Q: The target is a peptidase M48 domain-containing protein from Bacteriovoracales, possibly just one domain of it: MINAIKKTFTKNTEEQNLPLVDFSDPAHHWIVSNPHIFRFFQDILGQLDEEECESLASYGQLVFLESQGMYSSVIPSHGDKTFVLIYPQLLKLIRSADNEMAQAVIFHELGHLYYRHFTMRSQIGEMTKQIEADEFSIRHGHALGLFNFLKGMPITTEVSQRLEMIRLRT

The binder is a nanobody, starting as: QVQLVESGGGLVQAGDSLRLSCAASGRTESIVAMGWFRQAPGKERERVASIRNIGGIPDYADSVKGRFTISRDNAKRTLYLQMNTLKPEDTAVYYCAARDFSAKRYWGQGTQVTVSS

Predicted starting complex, target first:
């Protein structure tokens, strides 16, 4: 039997006081310098429940960076920081007056982290990973935003299946 | 910073009710969710109930559903936990918690609830 002596008082104080997203990090200047973008990320974090915050925090702190690419990518790290790259087309959606599609996409990316899709223990297929990530977005109320986002993409077997699964849930 | 102060704990009999209060002060504008956790001797701290400020429906642990009710008075900056039909297994230190928009969590000092049979 493992006799774990919990440093509950000290550990809980230090570990529970760390933010999931450190907005004072210079990497987040592009967020905090724009009130609309800052509110967008605050809203994302405010929609997470306590268990979701704890689960995501196991990847360290989340860092959102502007970069070049299609929409977004996740670079999971070990223990310290996990990077979510925001590409120009997603940034355009974030900046729009109605950023519901952007919220849906960000929750989809967080879903990949929440369901541990980047670990060696994740042996499920790629389509299943996409459906699980979609479910994370749907359960936070972003089904319509996700549906509208996918409708704007080129039609593929994957996109068609994801659209149908969203319709069955609504 | 945010400070949380619990009150309303005590010793009661099984079947009784208690109402816990949590007074929040400081930079409360940044708080996006509040909740109650509890820790019985020798056990891990567990979530009892929580509520988000925006679009949030109260969320309860299965063991307290139907018996406990979380509520919030925004004007008084106070969170409540109404605990009905208390059982000996509800005995624990109850902690108020708050989470800000960066998902940083703040804790109160705790209030003891003891339910005797």
């Amino acid at each position: 039997m493992i006799n774990a002596i919990k440093k509950t008082f000290t550990k809980n104080t230090e570990e529970q006081n760390l933010p999931l997203v450190d907005f004072s990090d210079p990497a987040h200047h592009w967020i905090v310098s724009n009130p609309h973008i800052f509110r967008f990320f605050q809203d994302i974090l405010g929609q997470l429940d306590e268990e979701e915050c704890e689960s995501l925090a196991s990847y360290g702190q989340l860092v959102f960076l502007e970069s070049q690419g299609m929409y977004s990518s996740v670079i999971p790290s070990h223990g310290d920081k996990t990077f979510v790259l925001i590409y120009p087309q997603l940034l355009k959606l974030i900046r729009s007056a109605d950023n519901e599609m952007a919220q849906a996409v960000i929750f989809h990316e967080l879903g990949h982290l929440y369901y541990r899709h980047f670990t060696m223990r994740s042996q499920i297929g790629e389509m299943t990973k996409q459906i699980e990530a979609d479910e994370f977005s749907i359960r936070h109320g972003h089904a319509l935003g996700l549906f509208n986002f996918l409708k704007g993409m080129p039609i593929t077997t994957e996109v068609s299946q994801r659209l149908e699964m969203i319709r069955l849930r609504t | 910073q945010v400070q949380l102060v619990e009150s309303g704990g005590g010793l009661v009999q099984a079947g009784d009710s208690l109402r816990l209060s949590c007074a929040a002060s400081g930079r409360t504008e940044s708080i996006v969710a509040m909740g109650w956790f509890r820790q019985a001797p020798g056990k891990e701290r567990e979530r009892v109930a929580s509520i988000r400020n925006i679009g949030g429906i109260p969320d309860y642990a299965d063991s307290v559903k139907g018996r406990f009710t979380i509520s919030r008075d925004n004007a008084k900056r106070t969170l409540y936990l109404q605990m009905n039909t208390l059982k000996p297994e509800d005995t624990a230190v109850y902690y108020c918690a708050a989470r800000d928009f960066s998902a940083k969590r703040y804790w109160g000092q705790g209030t003891q609830v003891t339910v005797s049979s």

Where do they meet?

A: At a patch of target helices and loops, mainly N17 to F23 and F38 to E54. Numbering runs sequentially along each chain, not by an antibody scheme. All structures and binding outcomes here are computed predictions, not measurements.

Q: What about V to F at position 32 with S to Y at position 102? In CDR1, V32 touches target G46. In CDR3, S102 rests against target F23 and forms backbone-to-backbone hydrogen bonds with L20 and V21.

A: Predicted affinity decreases sharply, and no reliable binding pose emerges. Either ring may be too bulky.

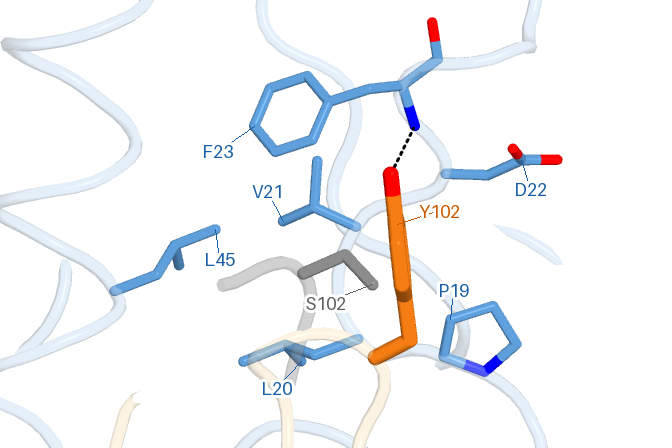
S to Y at position 102 near target L20, V21 and F23, with the old side chain gray, the new orange and target residues blue. Throughout, dashed lines are the polar contacts of just the one model drawn; only those that persist from model to model count as bonds in the text.

Q: And S to R at position 102 alone, replacing that serine beside target L20, V21 and F23?

A: It is predicted to be strongly deleterious, leaving the binder's placement uncertain. Backbone pairing brings the chains close, probably leaving little room for a long side chain.

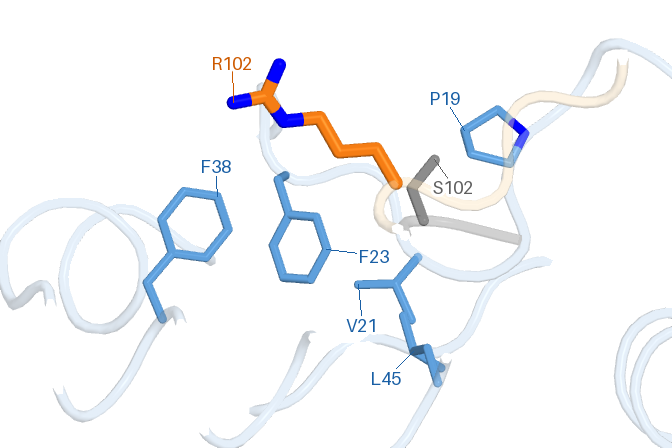
S to R at position 102, overlaid on the earlier pose, near target V21 and F23.

Q: What of N to F at position 53 with F to Y at position 101? N53 in CDR2 has no steady contact, while F101 meets target F23, F38 and Q42.

A: Predicted affinity increases, making this the best design so far. F53 finds no steady partner either, and Y101 keeps the same neighbors. Tyrosine preserves the ring and adds a hydroxyl, but the contacts don't reveal which substitution helps.

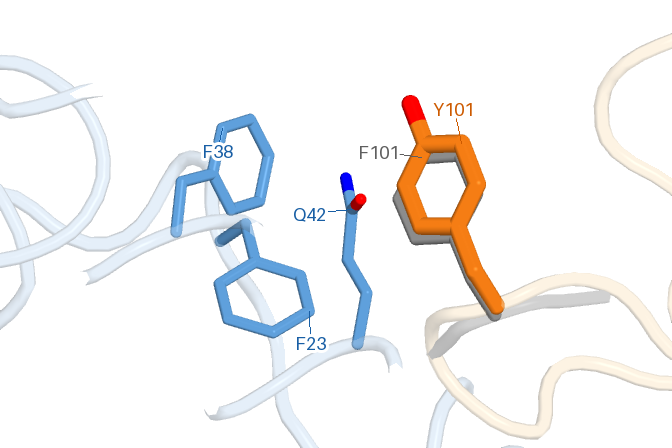
F to Y at position 101, beside target F23, F38 and Q42.

Q: Building on that, A to W at position 103 with R to K at position 105? A103 touches target L20, and R105 forms salt bridges with target E50 and E54.

A: The predicted effect is strongly negative, with no dependable pose. Tryptophan may crowd the target loop, or lysine, though positive, may not span both glutamates.

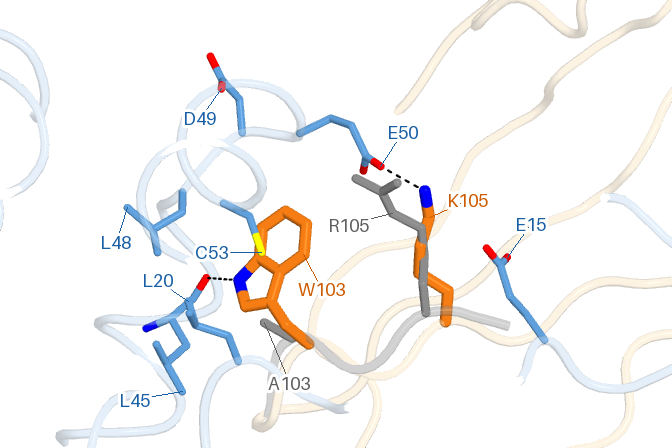
A to W at position 103 and R to K at position 105, near target L20 and E50.

Q: How about Y to I at position 101 with S to F at position 102? Both old residues touch target F23, and the tyrosine also meets F38 and Q42.

A: The modelled interaction gets much weaker, and its geometry is uncertain. Bulk at 102 is a plausible cause, though losing the tyrosine may contribute.

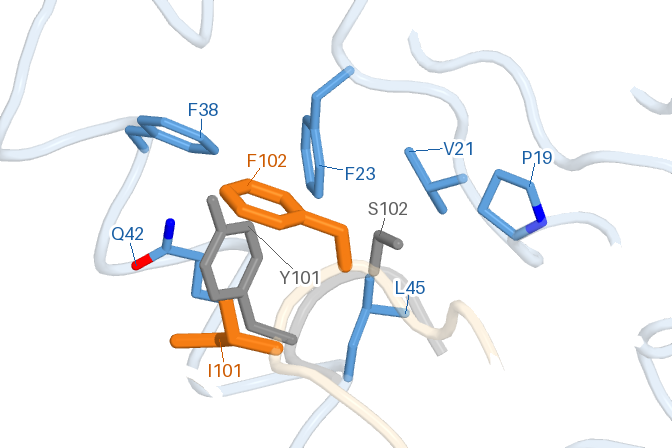
Y to I at position 101 and S to F at position 102, overlaid on the earlier pose by target F23 and F38.

Q: At those same contacts, Y to L at position 101 with S to Y at position 102?

A: Predicted affinity decreases steeply, without a trustworthy pose. Shifting the ring one position along may overfill the serine's space.

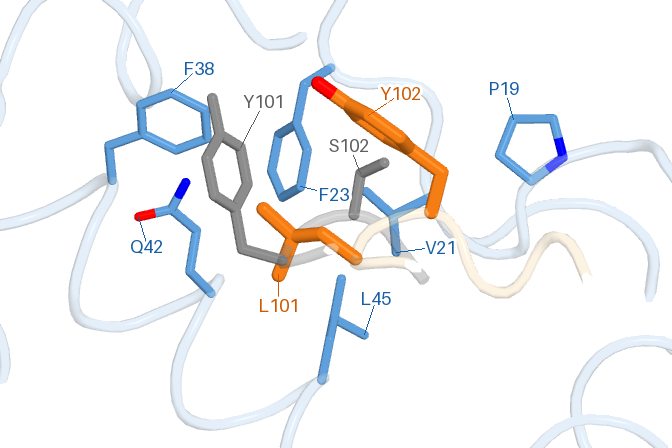
Y to L at position 101 and S to Y at position 102, near target V21, F23 and F38.

Q: What about D to K at position 59 with R to L at position 105? D59 lies near the like-charged target D49, while R105 pairs with target E50 and E54.

A: This variant is predicted to be highly deleterious. K59 gains a salt bridge to target D49, but L105 merely rests against E50, and binder R47 and R99 lose their E50 contacts. Those losses apparently outweigh the new charge pair.

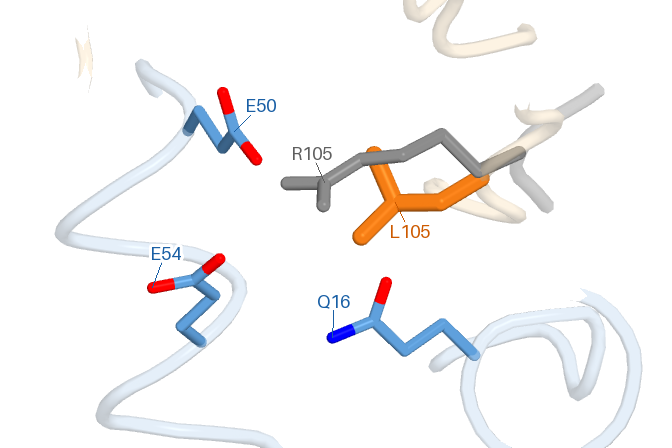
R to L at position 105, beside target Q16, E50 and E54.

Q: And P to T at position 58, a CDR2 residue without a steady target contact?

A: The predicted effect is positive, so T58 joins the best design so far. It has no steady contact itself, but binder R52 now touches target D49, and binder I54 reaches D43 and G46. Binder K104 and R105 lose packing against L18 and E54, respectively. Removing the rigid proline may let CDR2 settle closer.

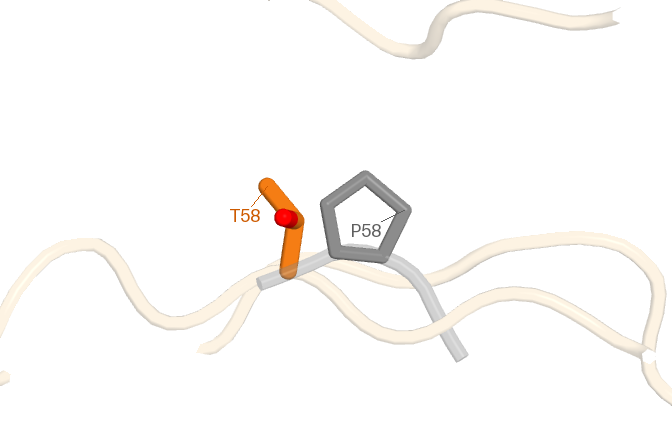
P to T at position 58, with no target residue close enough to draw.

Q: From there, K to D at position 104 with R to V at position 105? K104 touches target P19, and R105 bridges target E50 and E54.

A: The modelled interaction gets far weaker, and the binder cannot be placed reliably. Removing two positive charges and adding a negative one probably suits this acidic surface poorly.

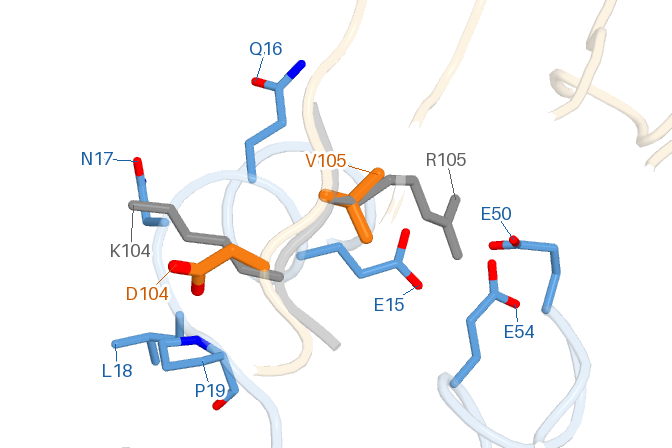
K to D at position 104 and R to V at position 105, overlaid on the earlier pose near target P19, E50 and E54.

Q: What does R to L at position 52 do? The arginine hydrogen-bonds to the backbone of target Q47 and lies against Q47 and D49.

A: Predicted affinity decreases greatly. L52 only grazes target G46, Q47 and L48, and binder I54 loses D43. Leucine's side chain cannot donate that hydrogen bond, which likely matters.

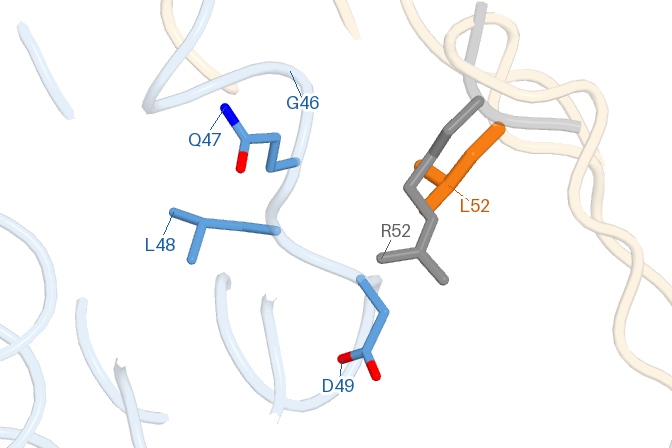
R to L at position 52, alongside target G46 to D49.

Q: And R to V at position 105 alone, replacing the partner of target E50 and E54?

A: The predicted effect is large and negative. V105 just brushes target N17, both salt bridges vanish, and binder R52 loses packing against Q47. This isolates position 105 and suggests it needs arginine's reach and charge.

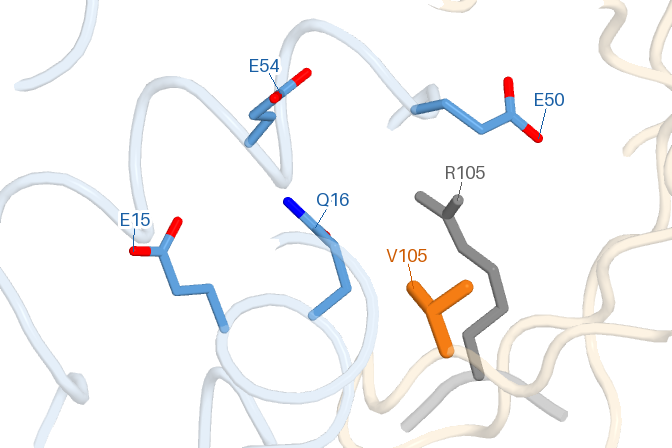
R to V at position 105, near target E50 and E54.

Q: How about Y to Q at position 101, where the ring meets target F23, F38 and Q42?

A: It is predicted to be strongly deleterious. Q101 touches and hydrogen-bonds to target Q42 but loses both phenylalanines, while binder I54 loses D43. A polar amide seems a poor match for this largely hydrophobic spot.

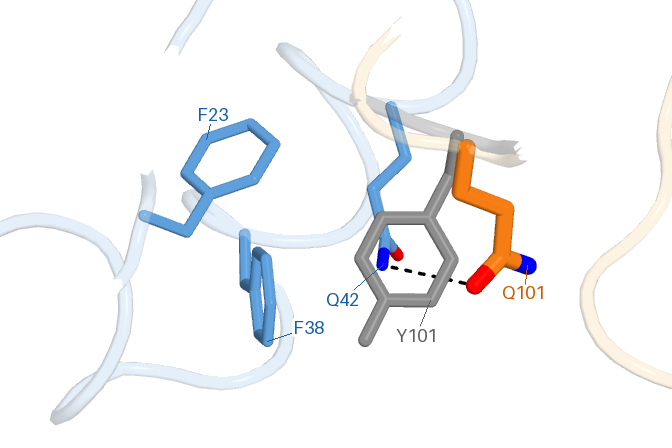
Y to Q at position 101, beside target F23, F38 and Q42.

Q: What of I to S at position 54 with K to F at position 104? I54 contacts target D43, G46 and Q47, and K104 contacts target P19.

A: The modelled interaction gets much weaker, with no convincing pose. Lost CDR2 packing or lost positive charge could each be responsible.

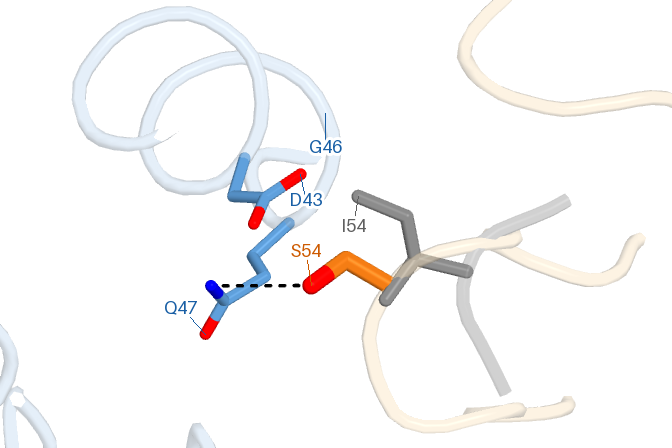
I to S at position 54, near target D43, G46 and Q47.

Q: And V to I at position 32 with Y to V at position 101? V32 touches target G46, and Y101 touches target F23, F38 and Q42.

A: The pair is predicted to be about neutral and is not kept. I32 adds target L45, while V101 retains only Q42. Binder R99 gains a salt bridge to E14 but loses its hydrogen bond to L48, and binder K104 and R105 regain packing. These gains may offset the missing ring.

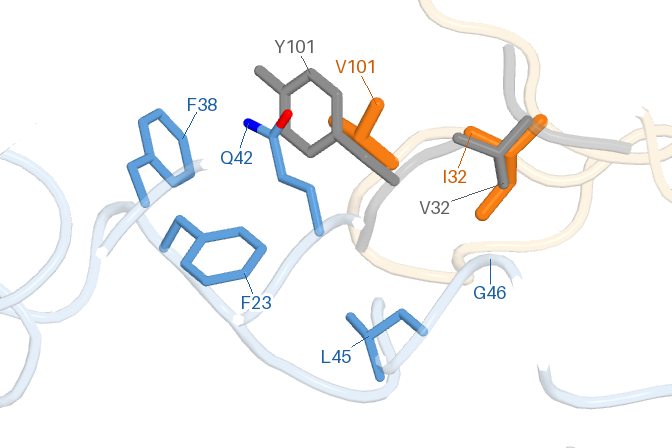
V to I at position 32 and Y to V at position 101, among target F23, F38, Q42, L45 and G46.

Q: What about I to S at position 54 with Y to W at position 101? The isoleucine meets target D43, G46 and Q47, and the tyrosine F23, F38 and Q42.

A: Predicted affinity decreases sharply. S54 has no steady contact, and W101 keeps only target Q42, although binder R105 regains packing on E54. Serine may be too short, tryptophan too large, or both.

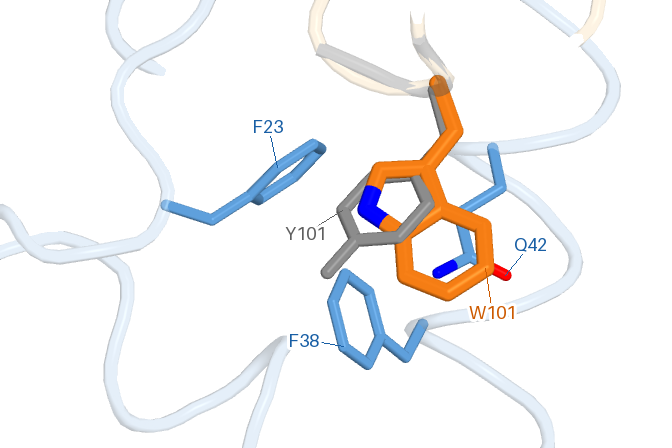
Y to W at position 101, beside target F23, F38 and Q42.

Q: And R to H at position 99 with S to W at position 102? R99 forms a salt bridge with target E50, touches C53 and hydrogen-bonds to the L48 backbone. S102 pairs with target L20 and V21.

A: The predicted effect is strongly negative, and the pose is unresolved. Histidine is shorter and mostly uncharged, while tryptophan probably obstructs the backbone pairing.

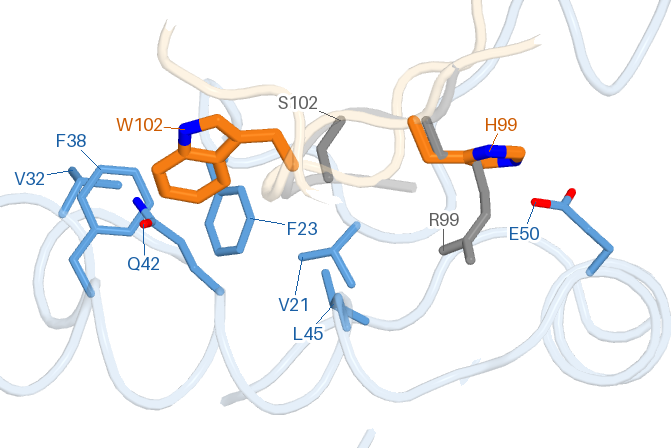
R to H at position 99 and S to W at position 102, overlaid on the earlier pose near target V21, F23 and E50.

Q: How about V to I at position 32 with I to K at position 54? Both old residues touch target G46, and I54 also meets D43 and Q47.

A: The modelled interaction gets stronger, making this the best design so far. I32 covers target L45 and G46, and K54 trades packing for a salt bridge with target D43. Binder K104 and R105 gain packing on L18 and E54, while R99 loses its L48 hydrogen bond. Added hydrophobic contact and charge pairing may both help, but neither is isolated.

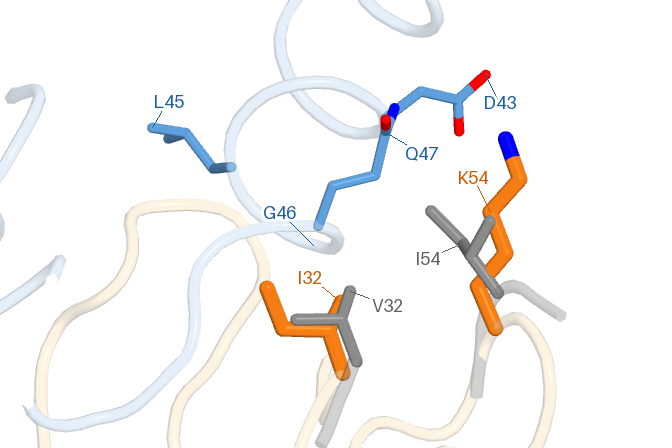
V to I at position 32 and I to K at position 54, near target D43, L45 and G46.

Q: On that design, R to N at position 99 with S to Y at position 102? R99 bridges target E14 and E50 and touches C53, while S102 still pairs with target L20 and V21.

A: The variant is predicted to be highly deleterious, with no reliable pose. Lost charge and crowding at 102 are both plausible causes.

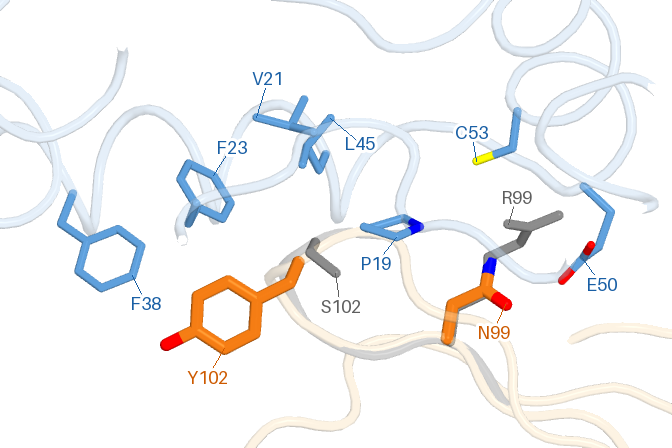
R to N at position 99 and S to Y at position 102, overlaid on the earlier pose near target V21, F23 and E50.

Q: Which design is best overall?

A: The one carrying I32, F53, K54, T58 and Y101, with predicted affinity far above the start: QVQLVESGGGLVQAGDSLRLSCAASGRTESIIAMGWFRQAPGKERERVASIRFKGGITDYADSVKGRFTISRDNAKRTLYLQMNTLKPEDTAVYYCAARDYSAKRYWGQGTQVTVSS

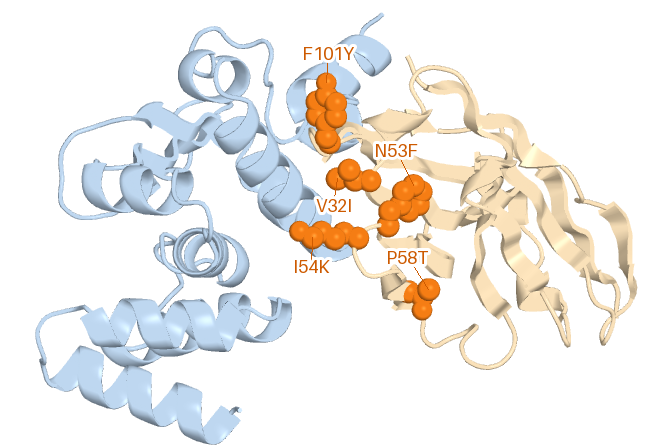
The final complex, with the target pale blue, the binder pale orange and the substituted side chains as orange spheres.

Q: What does this target want from a binder?

A: The predictions favor long, positive side chains facing its acidic residues: R105 against target E14, E50 and E54, R99 against E14 and E50, and K54 against D43. They also favor R52 for its hydrogen bond to the target's Q47 backbone.

For packing, they favor I32 against target L45 and G46, and Y101 against target F23, F38 and Q42, although valine at 101 is tolerated alongside I32. Away from the contacts, threonine is preferred to proline at 58.

They favor keeping S102 small, its backbone paired with target L20 and V21. They disfavor bulky residues there, glutamine at 101, and aliphatic replacements for the arginines at 52 and 105.